# Shaping a nanobody against a Pseudanabaena DUF1830 protein

The target is a DUF1830 domain-containing protein from an unclassified Pseudanabaena, and the sequence may cover just one domain. Its site is a set of strands rich in aromatic and aliphatic side chains, bordered by loops and a highly charged C-terminal tail.

Target sequence: MSKRCLCQYRNLERSVRVVRAASDKNCYIERSVFPQQYFVFWATRDTTLEVFSSLSAHLLLEDRISCDRLEVGEGDRDVF

Starting nanobody (VHH) binder: EVQLVESGGGLVQAGGSLRLSCVASGISLGDDFMAWYRQPPGNERDWVATIAEDYRLLADSVKGRFTVSRDNAKNTLYLQMNSLEPEDTATYYCWDQDNDIWGQGTLVTVSS

Modelled complex:
Amino acid sequence: MSKRCLCQYRNLERSVRVVRAASDKNCYIERSVFPQQYFVFWATRDTTLEVFSSLSAHLLLEDRISCDRLEVGEGDRDVF
Amino acid sequence: EVQLVESGGGLVQAGGSLRLSCVASGISLGDDFMAWYRQPPGNERDWVATIAEDYRLLADSVKGRFTVSRDNAKNTLYLQMNSLEPEDTATYYCWDQDNDIWGQGTLVTVSS
Repeated sequence: MSKRCLCQYRNLERSVRVVRAASDKNCYIERSVFPQQYFVFWATRDTTLEVFSSLSAHLLLEDRISCDRLEVGEGDRDVF
Repeated sequence: EVQLVESGGGLVQAGGSLRLSCVASGISLGDDFMAWYRQPPGNERDWVATIAEDYRLLADSVKGRFTVSRDNAKNTLYLQMNSLEPEDTATYYCWDQDNDIWGQGTLVTVSS
């Protein structure tokens, strides 16, 4: 049972990272995230965030993070 | 044509307030996952606030000073900015994740 969650990624590295996540087969999220910057997005818990570094003209896969590990805790959300 | 257009930026003194608007056309915002980002001069775009169907989240740096809201009758996302500081100087962008579109931005300058 794939439940969507609010996800937060922070780039703790010293260089830019490009992150990619798909919300389904036809959707594609790709963003550059600079050191200490955040990317906040909505995804299913079993979506994988692929983290790339940039080397010359190429993206090099550095990590694959399950989005359930990026979920924002309930104490950090304000209910409207 | 589908687009988001930010407005409401300008020059304000520290301690002041501004309300930014992000008006959607060509789509209905509904309960879309929306966010505000900002890009300070000479720096990269960074997250400020998120609004979704049943919750909101603010970055720690703006918590207690900024509020995010949505008026579906006007198809508009808002960012209320209070107690502004010079560090809040940036171009502010809205993002609709469901449609993966960004606005062109509105500049906020906070003078000391």

Residues are numbered sequentially along each chain, not by an antibody scheme. All structures and binding outcomes here are computer predictions, not measurements.

## 1. Leucine in place of Phe33

Problem: In the binder's CDR1, Phe33 rests against target Leu6, Phe41 and Trp42. Does leucine here make the binder stick better?

Solution: Yes, predicted binding improves, and the edit carries forward. Leucine keeps the Phe41 and Trp42 contacts. Binder Ala52 and Glu53 now meet target Trp42, and Glu53 forms a salt bridge with target Arg4, although binder Leu57 leaves target Val72. The smaller side chain may let CDR2 settle closer.

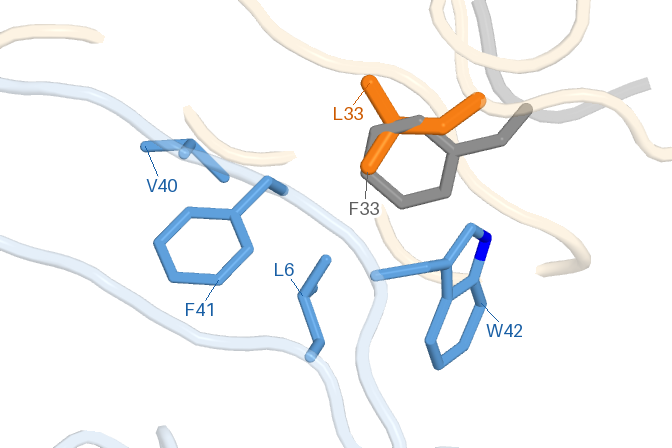
Leucine (orange) in place of binder Phe33 (gray), with target Leu6, Val40, Phe41 and Trp42 in blue. Dashes in these pictures mark polar contacts in a single prediction; only those that persist from model to model count as bonds in the text.

## 2. Lysine in place of Leu58

Problem: Leu58, in CDR2, contacts target Phe80. What is the call on lysine: keep, cut or indifferent?

Solution: Indifferent; predicted binding is level with the best design so far, so leucine stays. Lysine only grazes target Asp78, while binder Leu57 regains target Val72. Leucine's contact with Phe80 seems dispensable.

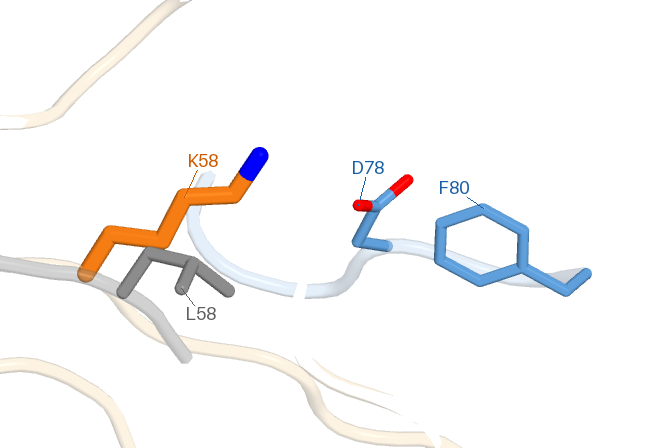
Lysine in place of binder Leu58, with target Asp78 and Phe80.

## 3. Serine in place of Asp54

Problem: Asp54, in CDR2, just brushes target Arg77. Does serine favour binding or disfavour it?

Solution: Neither, the prediction suggests, and aspartate remains. Serine hydrogen-bonds to Arg77 and pairs backbone to backbone with target Asp78, but these bonds bring no evident benefit.

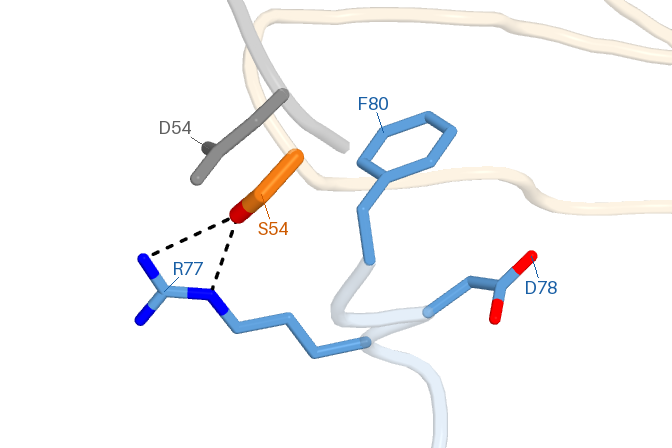
Serine in place of binder Asp54, with target Arg77, Asp78 and Phe80.

## 4. Arginine in place of Tyr55

Problem: Tyr55, in CDR2, lies against target Leu6, Trp42, Val72 and Arg77. Does arginine give a better hold?

Solution: Yes, computed binding improves, making this the best design so far. Arginine retains Leu6 and Arg77, despite the latter's like charge, and hydrogen-bonds to the Val72 backbone. Binder Leu57 also regains target Val72. A flexible, positive side chain may suit the mostly acidic tail.

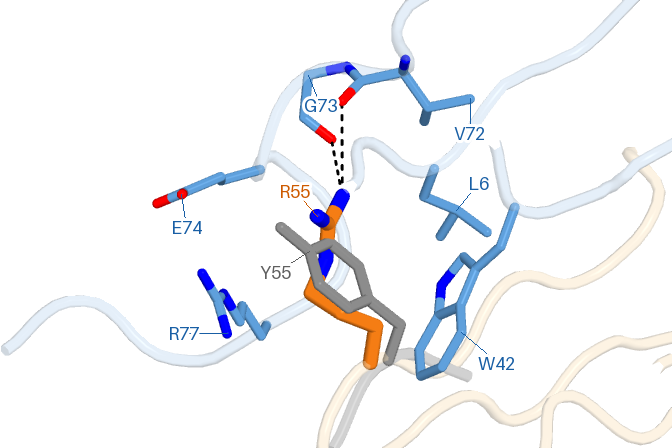
Arginine in place of binder Tyr55, with target Leu6, Trp42, Val72 and Arg77.

## 5. Lysine in place of Arg55

Problem: Binder Arg55 touches target Leu6 and Arg77 and bonds to the Val72 backbone. Keep lysine, cut it, or stay indifferent?

Solution: Indifferent; modelled binding is flat, and arginine stays. Lysine holds only Leu6, while binder Leu57 shifts from target Leu6 to Val40. Length and positive charge may matter more than the hydrogen bond.

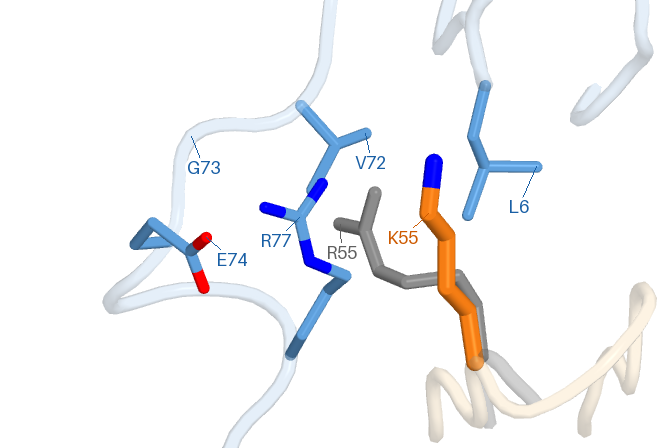
Lysine in place of binder Arg55, with target Leu6, Val72 and Arg77.

## 6. Phenylalanine in place of Ala52

Problem: Ala52, in CDR2, touches target Trp42. Does phenylalanine favour or disfavour binding?

Solution: It greatly favours predicted binding and joins the best design so far. The ring spans target Arg4, Leu6 and Trp42, probably filling space that a methyl group leaves empty. New hydrogen bonds link the binder's Asp31 backbone to target Arg4, and binder Asp98 to target Trp42.

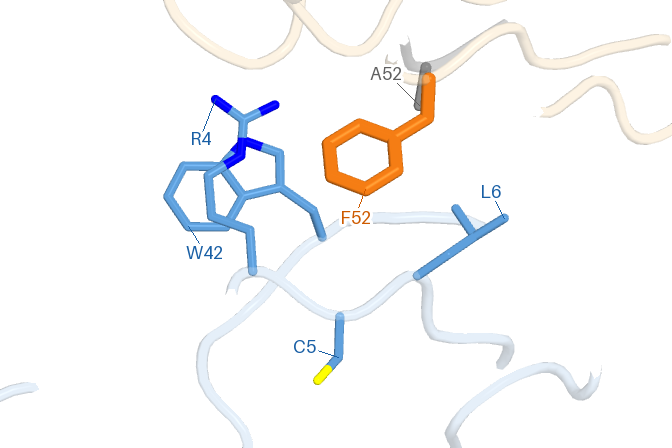
Phenylalanine in place of binder Ala52, with target Arg4, Cys5, Leu6 and Trp42.

## 7. Glycine in place of Arg55

Problem: Binder Arg55 now lies along target Leu6 and Glu74, still bonded to the Val72 backbone. Does glycine help the binder stick?

Solution: No, predicted binding worsens, so arginine remains. Glycine scarcely reaches target Asp78. Binder Arg56 gains a backbone bond to that residue, and binder Leu57 trades target Leu6 for Val40. Losing the long side chain probably leaves Leu6 less covered.

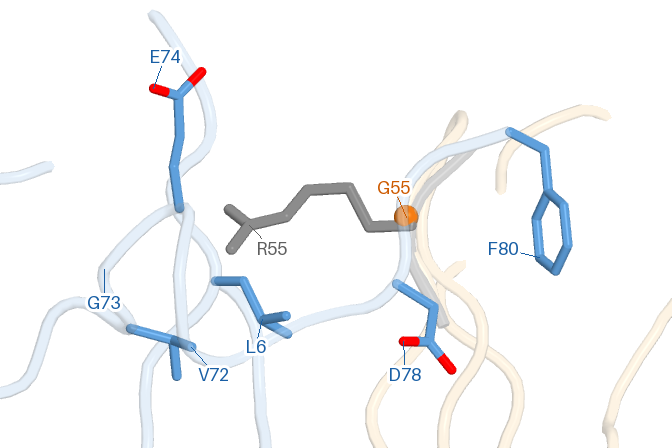
Glycine in place of binder Arg55, with target Leu6, Val72, Glu74 and Asp78.

## 8. Arginine in place of Phe52

Problem: Binder Phe52 nestles among target Arg4, Leu6 and Trp42. What is the verdict on arginine: keep, cut or indifferent?

Solution: Cut; computed binding is far worse. Arginine keeps Trp42 but loses Leu6 and puts positive charge beside Arg4. The hydrogen bonds from binder Asp31 and Asp98 vanish, as does the Glu53 salt bridge. Repulsion and poorer packing probably both contribute.

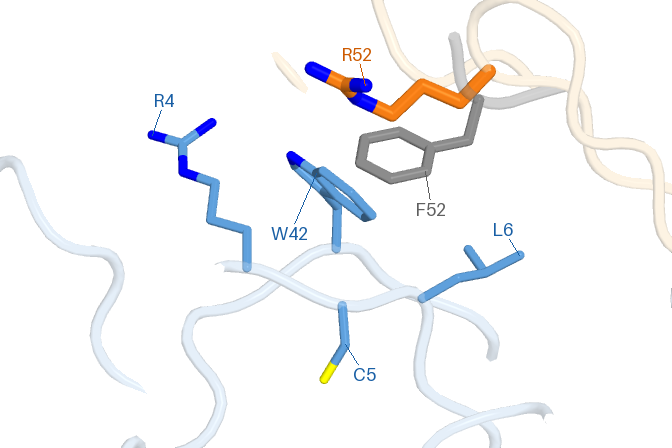
Arginine in place of binder Phe52, with target Arg4, Leu6 and Trp42.

## 9. Valine in place of Arg56

Problem: Arg56, in CDR2, leans on target Phe80. Is valine favourable or unfavourable?

Solution: Neither, it seems from the model, and arginine stays. Valine meets target Val79 instead, apparently an even trade along the tail.

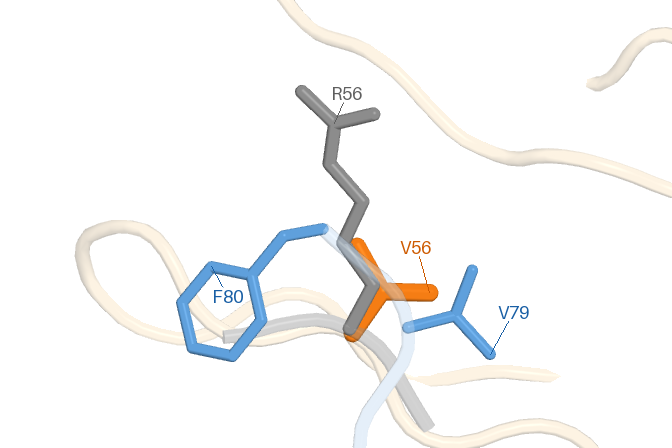
Valine in place of binder Arg56, with target Val79 and Phe80.

## 10. Tyrosine in place of Leu57

Problem: Leu57, in CDR2, sits against target Leu6 and Val72. Does tyrosine tighten the binder's grip?

Solution: No, predicted binding falls sharply, and leucine is retained. Tyrosine hydrogen-bonds to target Gln8 and contacts Gln8, Val40, Val72 and Asp76, but leaves Leu6. Binder Asp98 settles against target Trp42, while binder Asp31 loses its bond to target Arg4. Despite the added contacts, the polar ring may be too bulky for this hydrophobic spot.

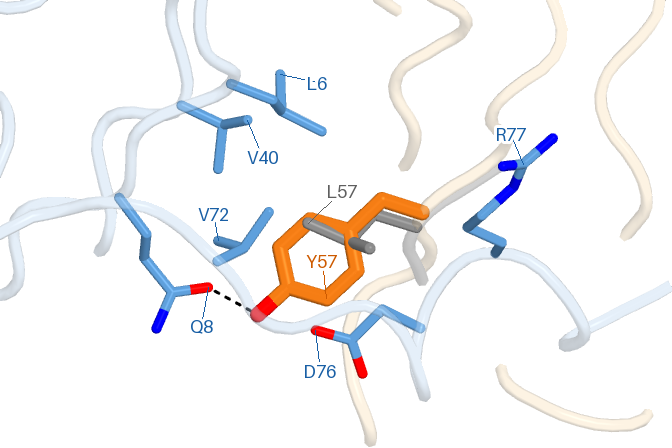
Tyrosine in place of binder Leu57, with target Leu6, Gln8, Val40, Val72 and Asp76.

## 11. Threonine in place of Asp31

Problem: The backbone of Asp31, in CDR1, hydrogen-bonds to target Arg4. Keep threonine, cut it, or stay indifferent?

Solution: Indifferent; expected binding is flat, so aspartate stays. Threonine preserves the backbone bond, which needs no particular side chain, and adds another bond to Arg4 without apparent gain.

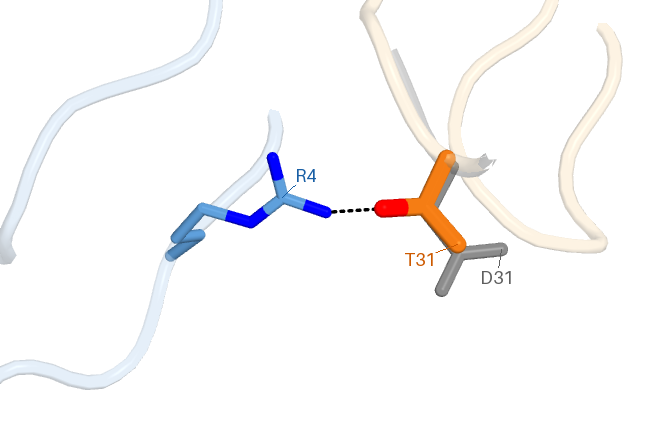
Threonine in place of binder Asp31, with target Arg4.

## 12. Tyrosine in place of Asp98

Problem: Asp98, in CDR3, hydrogen-bonds to target Trp42. Does tyrosine favour binding or disfavour it?

Solution: It disfavours modelled binding and is dropped. Tyrosine finds no lasting contact with the target, so the lost hydrogen bond is the likely cost.

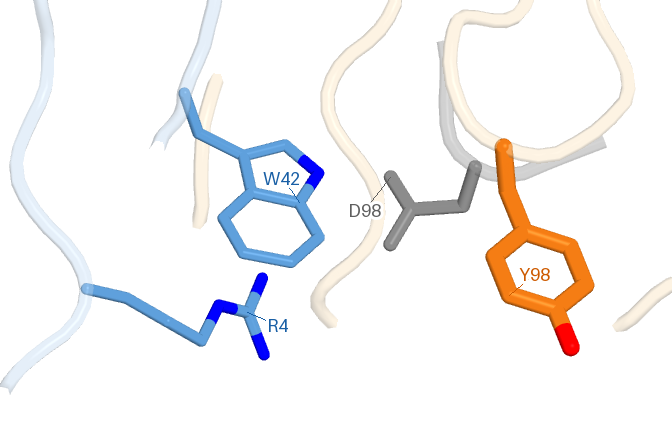
Tyrosine in place of binder Asp98, with target Arg4 and Trp42.

## 13. Valine in place of Leu58

Problem: In the best design so far, Leu58 has no consistent partner on the target. Does valine make the binder stick better?

Solution: No, predicted binding stays roughly where it is, and leucine remains. Valine reaches target Val79, and binder Arg55 forms a salt bridge with target Asp78. These tail contacts seem to add little.

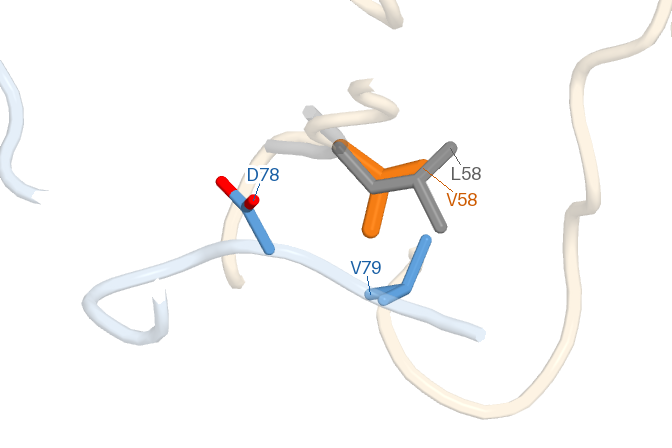
Valine in place of binder Leu58, with target Asp78 and Val79.

## 14. Isoleucine in place of Arg56

Problem: Binder Arg56 rests on target Phe80. What is the call on isoleucine: keep, cut or indifferent?

Solution: Indifferent; computed binding hardly moves, and the variant is set aside. Isoleucine merely skims target Asp78, again suggesting that the Phe80 contact is expendable.

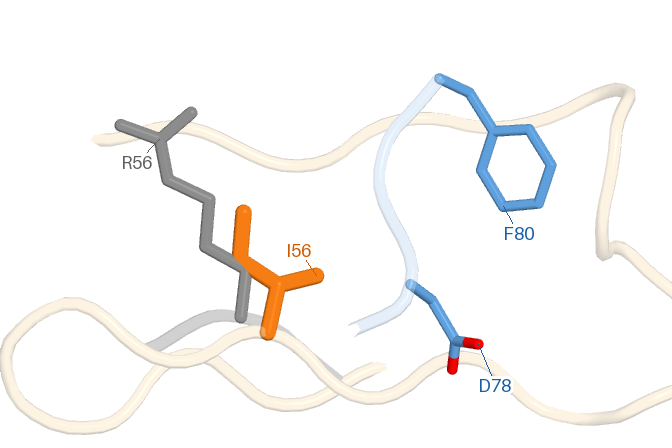
Isoleucine in place of binder Arg56, with target Asp78 and Phe80.

## 15. Isoleucine in place of Arg55

Problem: Binder Arg55 contacts target Leu6 and Glu74 and bonds to the Val72 backbone. Does isoleucine work for binding or against it?

Solution: Against it, by prediction, so arginine stays. Isoleucine touches target Leu6 and Arg77 but loses Glu74 and the hydrogen bond. Binder Arg56 and Leu57 change partners as in the glycine variant. Touching Leu6 seems insufficient without the reach and charge that arginine and lysine share.

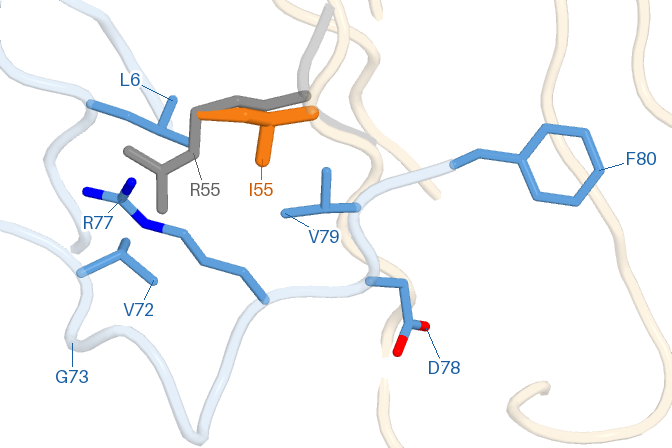
Isoleucine in place of binder Arg55, with target Leu6, Val72, Arg77 and Asp78.

## 16. Glutamine in place of Trp95

Problem: Trp95, in CDR3, presses against target Arg31 and Phe39. Does glutamine improve the binder's hold?

Solution: No, predicted binding is far worse, and tryptophan is retained. The model cannot place this variant reliably, so its contacts are unknown. The broad indole ring may be an anchor that a smaller, polar side chain cannot replace.

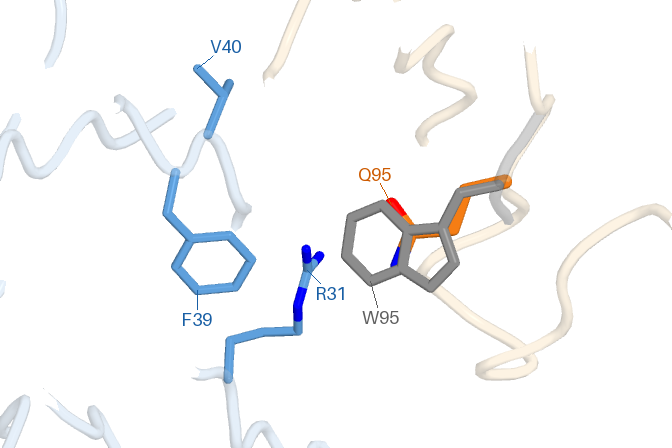
Glutamine in place of binder Trp95, with target Arg31, Phe39 and Val40.

## 17. Tryptophan in place of Phe52

Problem: Binder Phe52 covers target Arg4, Leu6 and Trp42. Keep tryptophan, cut it, or stay indifferent?

Solution: Indifferent; modelled binding is about level, so phenylalanine stays. Tryptophan keeps those partners and adds target Cys5, while binder Asp31 loses its bond to target Arg4. Either aromatic ring appears to fill the space.

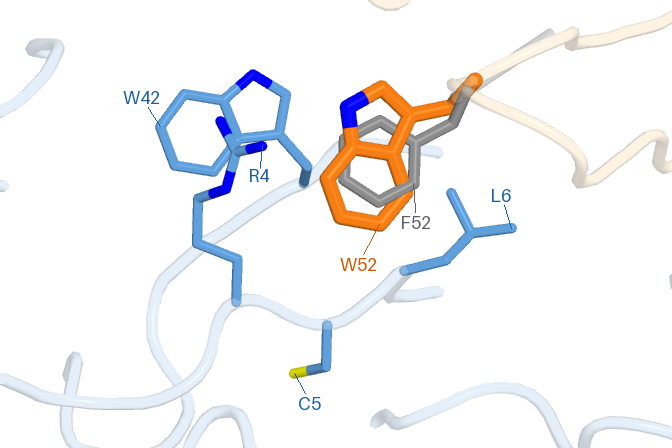
Tryptophan in place of binder Phe52, with target Arg4, Cys5, Leu6 and Trp42.

## 18. Glutamate in place of Asp54

Problem: Binder Asp54 now makes no stable contact with the target. Does glutamate favour or disfavour binding?

Solution: Neither, as far as the prediction shows, and aspartate remains. The longer acid only brushes target Val79, probably too lightly to matter.

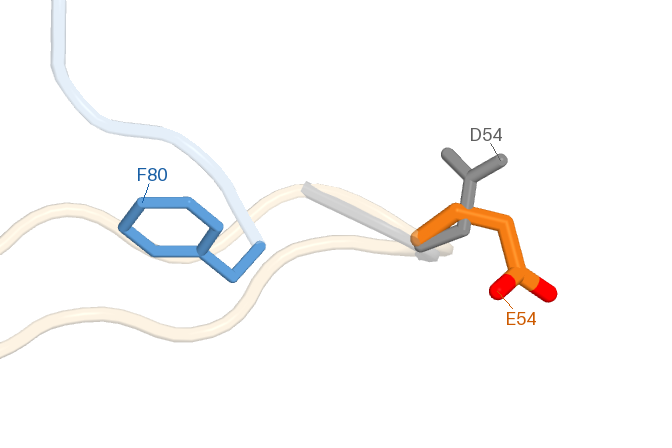
Glutamate in place of binder Asp54, with target Phe80.

## 19. Methionine in place of Leu58

Problem: Binder Leu58 still lacks a regular target partner. Does methionine help the binder stick?

Solution: No, expected binding is much the same, and leucine stays. Methionine finds no partner either, and binder Leu57 moves from target Leu6 to Val40. Position 58 appears peripheral.

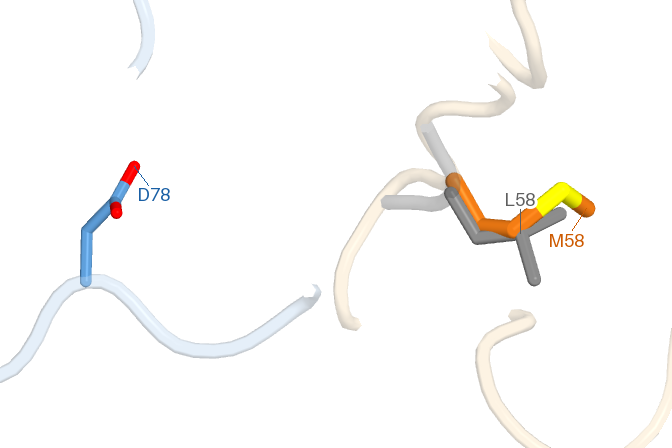
Methionine in place of binder Leu58, with target Asp78.

## What this target wants from a binder

The best design overall carries leucine in place of Phe33, phenylalanine in place of Ala52 and arginine in place of Tyr55. Its predicted binding is far better than the starting design's, and its interface is modelled with confidence.

Final sequence: EVQLVESGGGLVQAGGSLRLSCVASGISLGDDLMAWYRQPPGNERDWVATIFEDRRLLADSVKGRFTVSRDNAKNTLYLQMNSLEPEDTATYYCWDQDNDIWGQGTLVTVSS

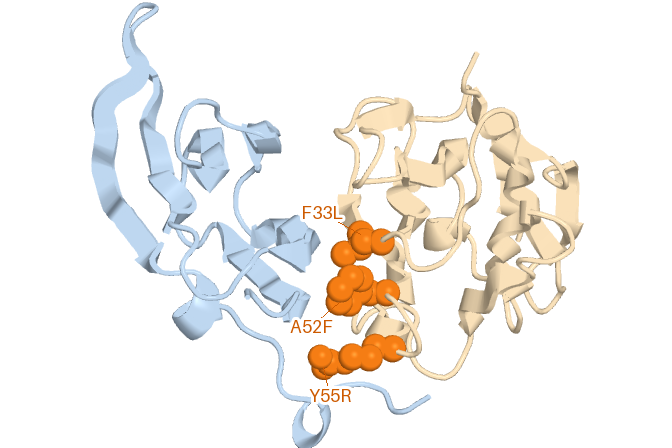
The final complex, with the target pale blue, the binder pale orange and the side chains that differ from the start as orange spheres.

The predictions favour a binder that fits closely around target Leu6 and Trp42. On the binder, that means an aromatic ring at 52, leucine rather than phenylalanine at 33, a long positive side chain at 55, a compact hydrophobic residue such as leucine at 57, and a hydrogen-bond acceptor such as aspartate at 98. Binder Trp95 appears to provide another anchor on target Arg31 and Phe39. Binder Trp47 and Gln97 also lie against the target's strands, though no variant tests them.

The edits tried at binder positions 31, 54, 56 and 58 leave predicted binding about level, even when they add contacts. The predictions disfavour positive charge at 52 beside target Arg4, glycine or isoleucine at 55, tyrosine at 57 or 98, and trading the ring at 95 for glutamine.